The target was an Acb2/Tad1 hairpin domain-containing protein from Actinomycetes.

Target sequence: MDEADVIRRFTFHPADTKERRQAHEDIRSACLELGLMLHNELPAGAEKQSAMFRLEEVMFWANAAIARQPKEVTS

Starting minibinder sequence: SFEEIREKAKEILKEVKSAKELVEVMEKLIDEGDAELVEGLLDILQSIVAPISEEEYDENYPELYADRPYFDKAFLLAMSYRDKVFLKELAEQ

Here is the predicted structure of the unmutated complex.
Amino acid sequence: MDEADVIRRFTFHPADTKERRQAHEDIRSACLELGLMLHNELPAGAEKQSAMFRLEEVMFWANAAIARQPKEVTS
Amino acid sequence: SFEEIREKAKEILKEVKSAKELVEVMEKLIDEGDAELVEGLLDILQSIVAPISEEEYDENYPELYADRPYFDKAFLLAMSYRDKVFLKELAEQ
């Protein structure tokens, strides 16, 4: 294992910025908070389950939008 | 366990070289009625667009999610199938 290999393995970051990683974490945190509220406060039933399914869709599309941004465009 | 299901789905993804192939795999699982593997693959799609950790990251993921027509279709197929299964279960109650 040479130095270049060590740097590659431990430097990671093939396409991410710190801002994008933070945005992903913020989305996951917001969805978790809402998901726990729905789980705990809604009555058991089909509507609750449907709400949870839609929340999963919200998380997917929000994260996809973040992931698909052009890399470092602004100044 | 769900962890085992997720690992099986991840092994299937190793054979997938494109978003078009991802759709084909999803369609096959749905046609076979393998709801568990559909759930596992759906969970992995979430990780593809937002890796939780370096352990969940694969350098091929950007190539997959950049192909919007096929990648988005795979997600929508899985969600539609889950809704269909759920509605069928309700009708049987």

Every structure and every statement about binding here came from computation, and none was measured experimentally.

The first variant carried P51->N/R82->Y. The binder's P51, in a loop, only grazed target R28, while R82, in helix 5, lay against target F53 and formed a salt bridge with E56. The calculation strongly disfavored the pair, and the starting design remained the parent. No reliable bound arrangement emerged. Tyrosine cannot replace arginine's charge, and asparagine loosens a loop that proline restrains, so either could have contributed.

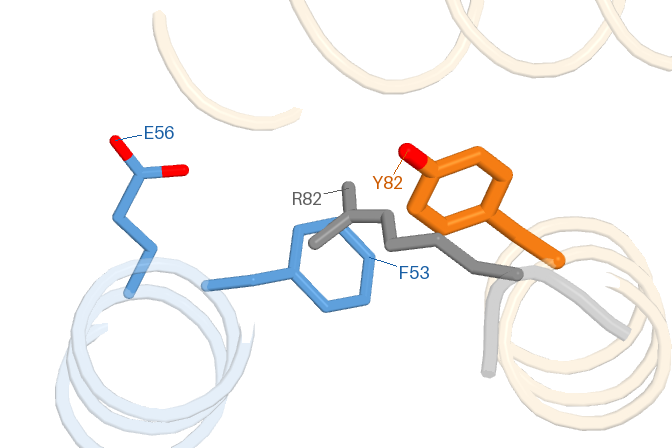
R82->Y near target F53 and E56, with the old side chain gray, the new one orange and target residues blue. Dashes in these pictures mark polar contacts in a single prediction; only those that persist from model to model count as bonds in the text.

In Y57->A/L90->F, the substitutions fell on a loop tyrosine that rested on target F12 and P14 and a helix 5 leucine that touched target A46. This variant underperformed in silico and was dropped. F90 still met A46, but A57 made no persistent contact, and binder Y65 lost target A67. Removing the tyrosine ring probably cost nonpolar packing, although the bulkier F90 may have shared the blame.

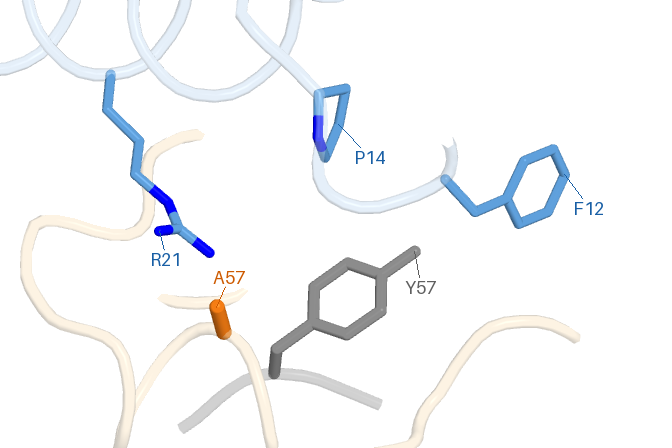
Y57->A with target F12, P14 and R21.

F71->Q replaced a helix 5 ring that packed against target F60. It was predicted to weaken binding and was not kept. Q71 formed a hydrogen bond with target R68 instead, while binder Y65 lost its packing on target A67 and R68. The new polar contact apparently did not repay the loss of aromatic packing.

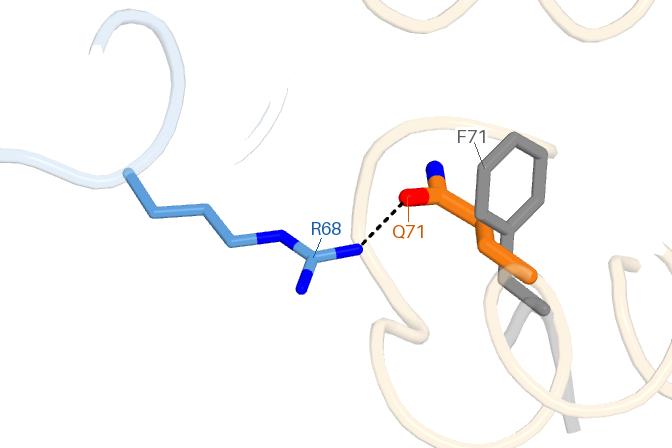
F71->Q and target R68, with the parent superposed on the variant's pose.

The variant E54->L/R82->Y altered a loop glutamate that leaned on target F12, along with the arginine that engaged target F53 and E56. It was predicted to be highly deleterious, and the parent stood. Again the complex could not be modelled with confidence. Since both variants containing Y82 behaved this way, the loss of the positive charge facing E56 was the likeliest common cause, though R82->Y was never tested alone.

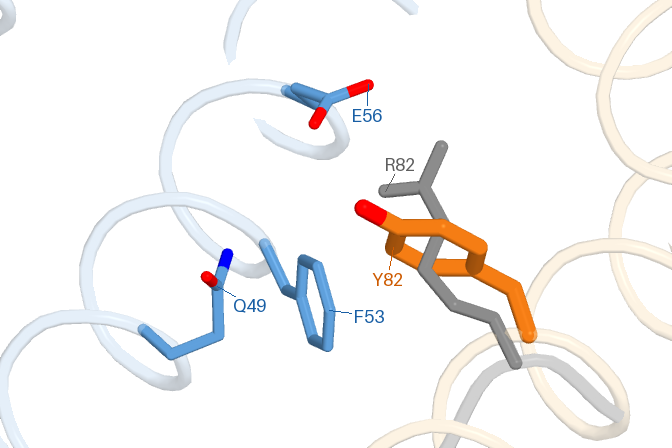
R82->Y with target Q49, F53 and E56, the variant superposed on the parent's pose.

Both substitutions in L45->M/V49->G lay in helix 3, where L45 merely brushed target F60 and V49 nestled against target F60, N63 and A64. The calculation disfavored the variant, which was set aside. M45 remained marginal, and G49 only skimmed target H24, N63 and A67. Binder I52 gained target H24 and E25, and binder E56 paired with target R28, but binder Y65 and M79 lost packing on target R68 and F53, respectively. Glycine plausibly left a gap and loosened the helix, though its effect could not be separated from methionine's.

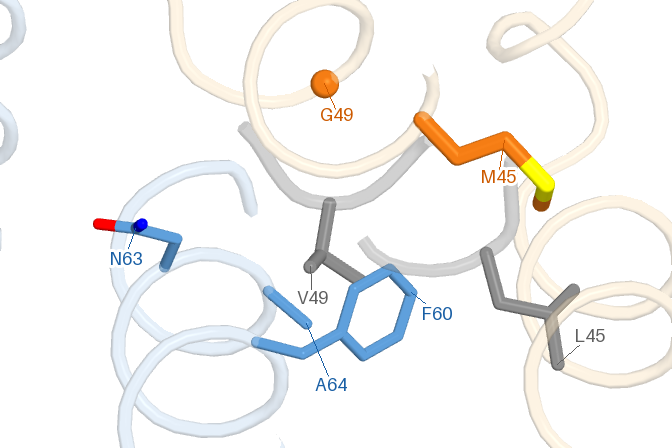
L45->M/V49->G beside target F60, N63 and A64.

Q46->N shortened a helix 3 side chain that hydrogen-bonded to the backbone of target E56 and packed on target M59 and F60. The substitution was predicted to be neutral, and the parent retained glutamine. N46 kept only the F60 contact, suggesting that the hydrogen bond and the reach to M59 were dispensable here.

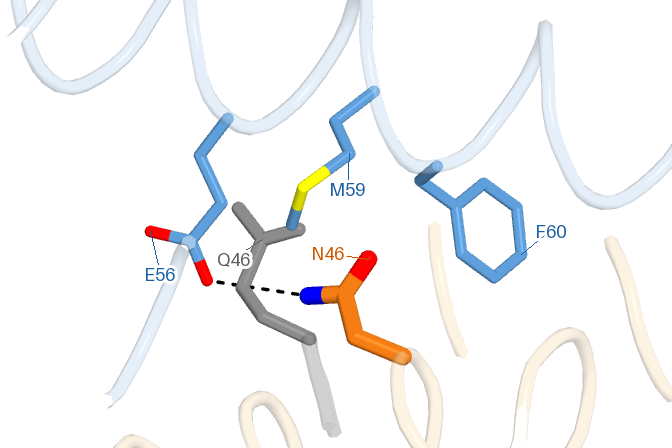
Q46->N with target E56, M59 and F60.

Y57->K/F75->L changed the loop tyrosine over target F12 and P14 and a helix 5 phenylalanine that lay among target E57, F60 and W61. The variant badly underperformed in silico and was discarded. It yielded no trustworthy pose from which to read contacts. Leucine may have been too small to fill the space beside the two target rings, but the lysine could also have mattered.

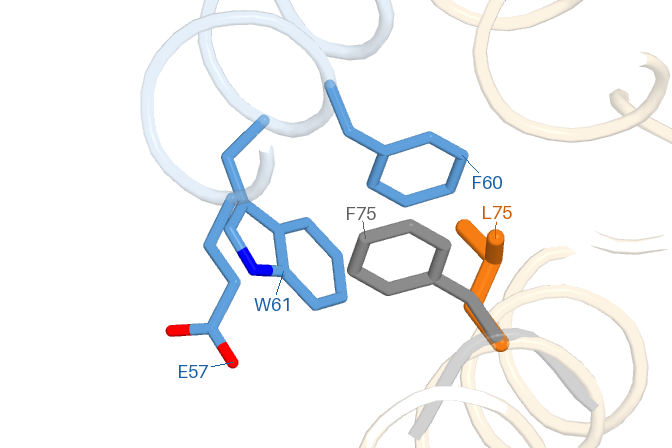
F75->L with target E57, F60 and W61, the variant superposed on the parent's pose.

F86->Y added a hydroxyl to a helix 5 ring that packed against target A46, Q49 and F53. This substitution was predicted to strengthen binding, and the variant became the parent. Y86 touched the same residues and showed no new hydrogen bond, so the contacts did not explain the gain. A ring with a polar tip may simply have suited this partly polar patch.

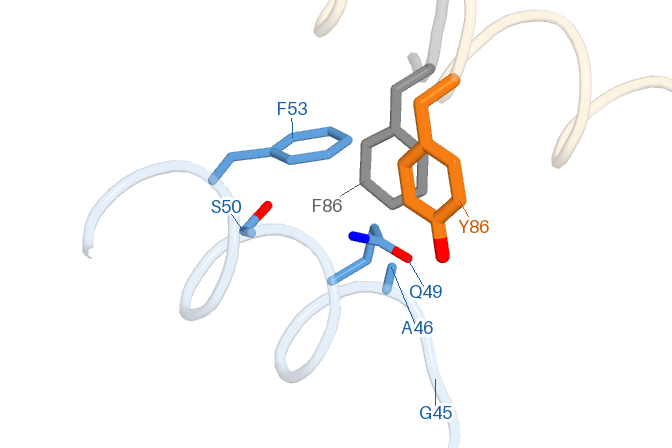
F86->Y with target G45, A46, Q49, S50 and F53.

Q46->H/F75->Y modified the glutamine that met target E56, M59 and F60 and the phenylalanine among target E57, F60 and W61. The calculation strongly disfavored this combination, leaving the parent unchanged. H46 retained only F60, and Y75 no longer reached W61. Binder Y65 lost target A67 and its backbone hydrogen bond to target R68, while binder E39 and I52 picked up target R9 and H13, and binder R82 came near the like charge of R9. The binder seemed to have shifted, perhaps because a hydroxyl fitted poorly among the aromatic rings or because histidine disturbed helix 3's seating.

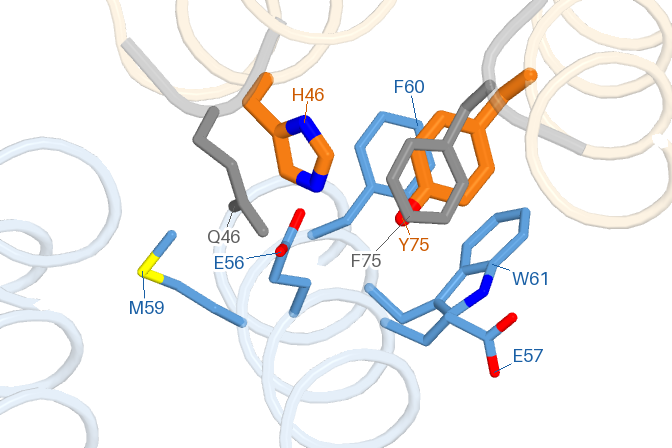
Q46->H/F75->Y with target E56, E57, M59, F60 and W61.

Y57->F/Y86->F removed hydroxyls from the binder's Y57, which had no persistent target contact in this parent, and from Y86, which rested on target A46, Q49 and F53. Binding was predicted to weaken, so both tyrosines stayed. F57 made no lasting contact either, and F86 kept the same partners. Backbone hydrogen bonds from binder A50 to target R28 and from binder Y65 to target R68 disappeared, although Y65 found another hydrogen bond to R68. The result agreed with the earlier preference for tyrosine at 86.

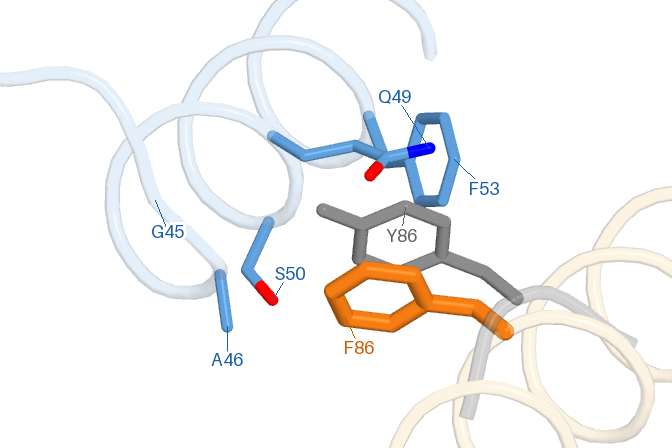
Y86->F with target G45, A46, Q49, S50 and F53.

In Y65->F/D72->I, the helix 4 tyrosine had packed on target A67 and R68 and made a backbone hydrogen bond to R68, while the helix 5 aspartate had touched target W61 and formed a salt bridge with the same arginine. The pair was predicted to be severely deleterious and was rejected. F65 held only A67, and I72 packed on target F60 and W61, so neither engaged R68. Binder A50 also lost its hydrogen bond to target R28, and binder F75 lost W61. Added nonpolar contact apparently could not replace the polar hold on R68.

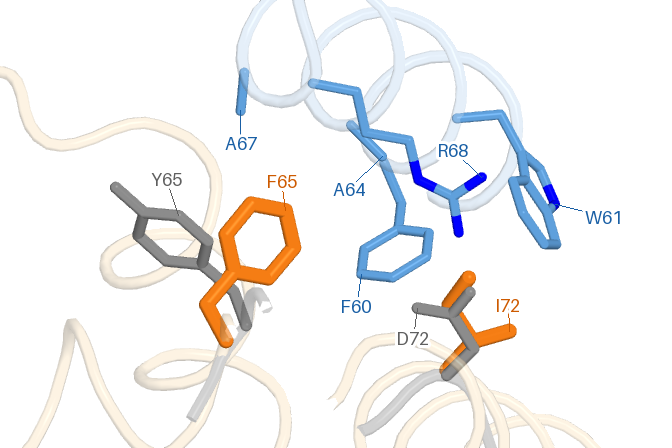
Y65->F/D72->I with target F60, W61, A64, A67 and R68, the parent superposed on the variant's pose.

Q46->N/D83->E/Y86->F involved the glutamine beside target E56, M59 and F60, a helix 5 aspartate paired with target R54, and the tyrosine on target A46, Q49 and F53. The variant performed about as well as the parent in silico and did not replace it. N46 hydrogen-bonded to target E56, E83 preserved the salt bridge, and F86 kept its packing. Because N46 alone had been neutral and phenylalanine at 86 less favorable, E83 may have supplied a compensating gain.

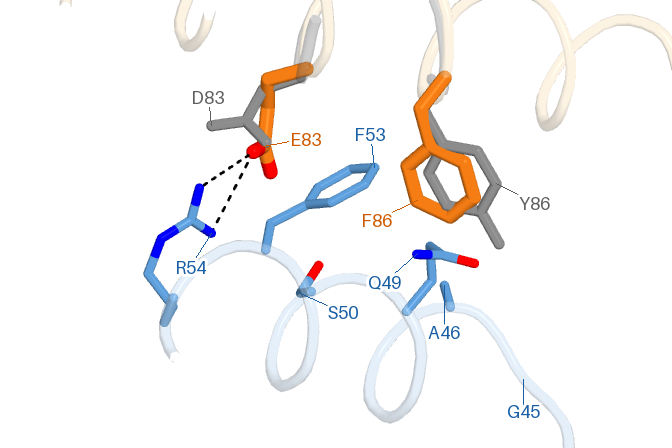
D83->E/Y86->F with target G45, A46, Q49, S50, F53 and R54.

D83->E/L87->F lengthened the acid paired with target R54 and enlarged a helix 5 leucine that had no regular contact with the target. The calculation favored this variant, and it became the parent. E83 kept the salt bridge and also packed on target F53, while F87 took over target A46 from binder L90. Binder I52 gained target E25 and binder E54 paired with target R21, although binder F75 lost target W61. The extra reach of both new side chains probably tightened this end of the interface, but neither could be credited alone.

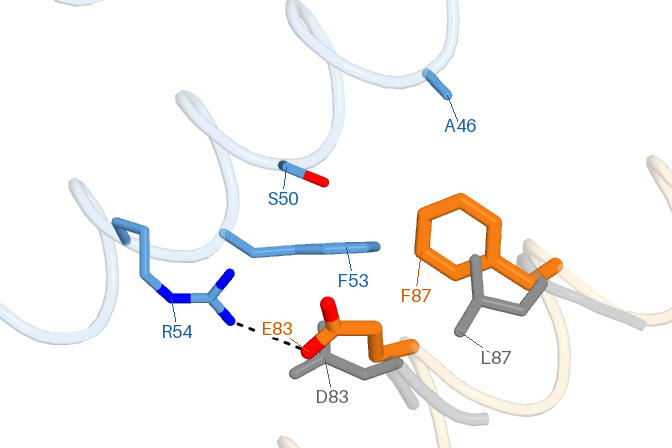
D83->E/L87->F with target A46, S50, F53 and R54.

L76->F put a ring in place of a helix 5 leucine that lay against target W61. The substitution was predicted to be deleterious and was not carried forward. F76 made no sustained target contact. Binder Q46 gained a backbone hydrogen bond to target R28, but binder I52 and E54 lost their packing on target E25 and R21. The larger, stiffer side chain presumably could not settle against the tryptophan as leucine had.

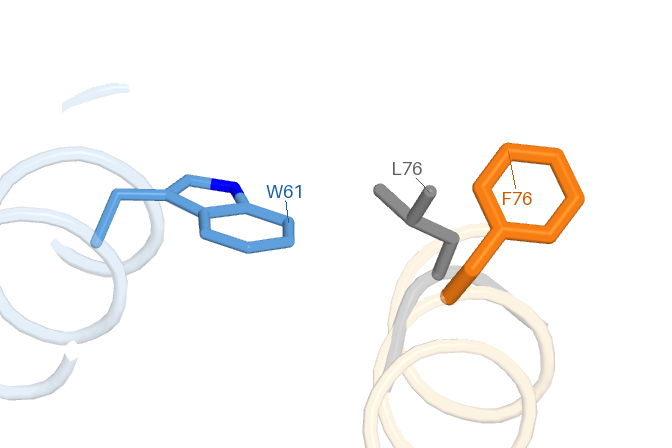
L76->F beside target W61.

L45->M, this time on its own, changed the helix 3 leucine that barely reached target F60. It underperformed in silico, and leucine was retained. M45 was equally peripheral, yet binder E54 lost packing on target R21 and binder Y65 lost its backbone hydrogen bond to target R68. With no direct explanation in the local contacts, an effect on the binder's internal packing was possible. The result also meant that glycine need not have been solely responsible in L45->M/V49->G.

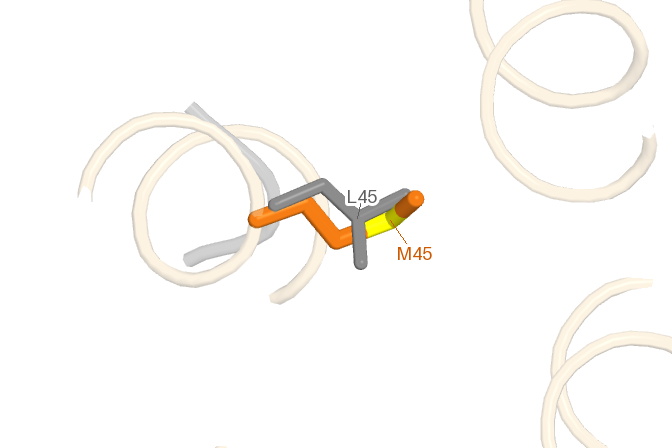
L45->M, with no target residue close enough to be drawn.

Y65->L/R68->A/R82->K changed the tyrosine on target A67 and R68, the binder's own R68, which pressed from helix 5 against the like-charged target R68, and the arginine that engaged target F53 and E56. Together they were predicted to be beneficial, and the variant became the parent. L65 gave up A67 but kept the packing and backbone hydrogen bond with target R68, which A68 scarcely touched. K82 preserved both of arginine's interactions. Binder M79 gained target E56, while binder I52 and E54 lost packing on target E25 and R21. Relief of the repulsion between the two arginines was an appealing explanation, although no variant isolated it.

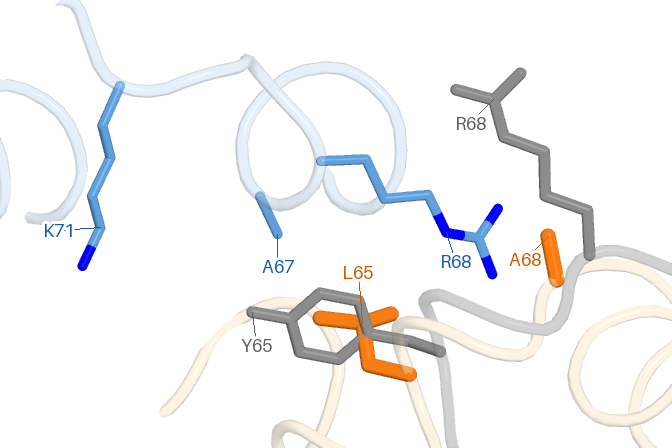
Y65->L/R68->A with target A67, R68 and K71.

D72->V/K82->H/F87->L replaced three helix 5 residues: the aspartate that met target W61 and R68, the lysine on target F53 and E56, and the phenylalanine on target A46. The variant was predicted to weaken binding greatly and was abandoned. No dependable pose was obtained. Valine has no charge and histidine is mostly neutral, so both salt bridges were probably forfeited, and the smaller L87 may have added to the loss.

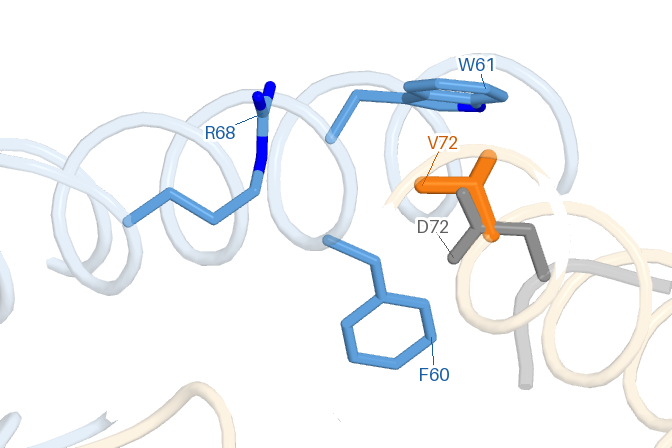
D72->V with target F60, W61 and R68.

The best design therefore carried Y65->L/R68->A/R82->K/D83->E/F86->Y/L87->F. It far outperformed the starting design in silico, and its interface was predicted with confidence.

Final sequence: SFEEIREKAKEILKEVKSAKELVEVMEKLIDEGDAELVEGLLDILQSIVAPISEEEYDENYPELLADAPYFDKAFLLAMSYKEKVYFKELAEQ

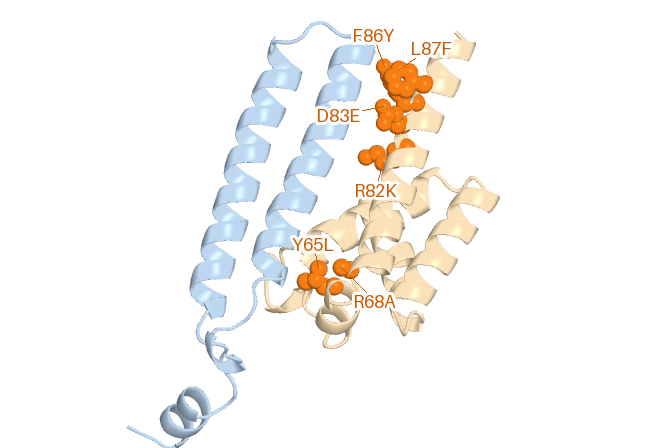
The whole final complex, with the target pale blue, the binder pale orange and the side chains that differ from the start as orange spheres.

The predictions favored a binder that covered the target's helical F53, F60 and W61 with closely fitted nonpolar side chains. Binder V49, F71, F75, L76 and M79 supplied much of that surface, with tyrosine preferred at 86 and phenylalanine at 87 reaching target A46. Fit appeared to matter more than bulk: glutamine at 71 and phenylalanine at 76 were each disfavored alone, as was methionine at the peripheral position 45, and variants with glycine at 49 or leucine or tyrosine at 75 also fared poorly. Position 46 accepted either glutamine or asparagine.

Around this core, the calculations favored complementary charges: aspartate at 72 for target R68, lysine or arginine at 82 for target E56, and an acid at 83, glutamate in the best design, for target R54. They also tended to favor poses that kept the backbone hydrogen bonds from binder positions 50 and 65 to target R28 and R68, and the best design had a small, uncharged residue at 68 opposite the target's arginine. The clearest thing to avoid was removing the charge at 72 or 82, since every variant that did so, always alongside other substitutions, was predicted to bind far more weakly.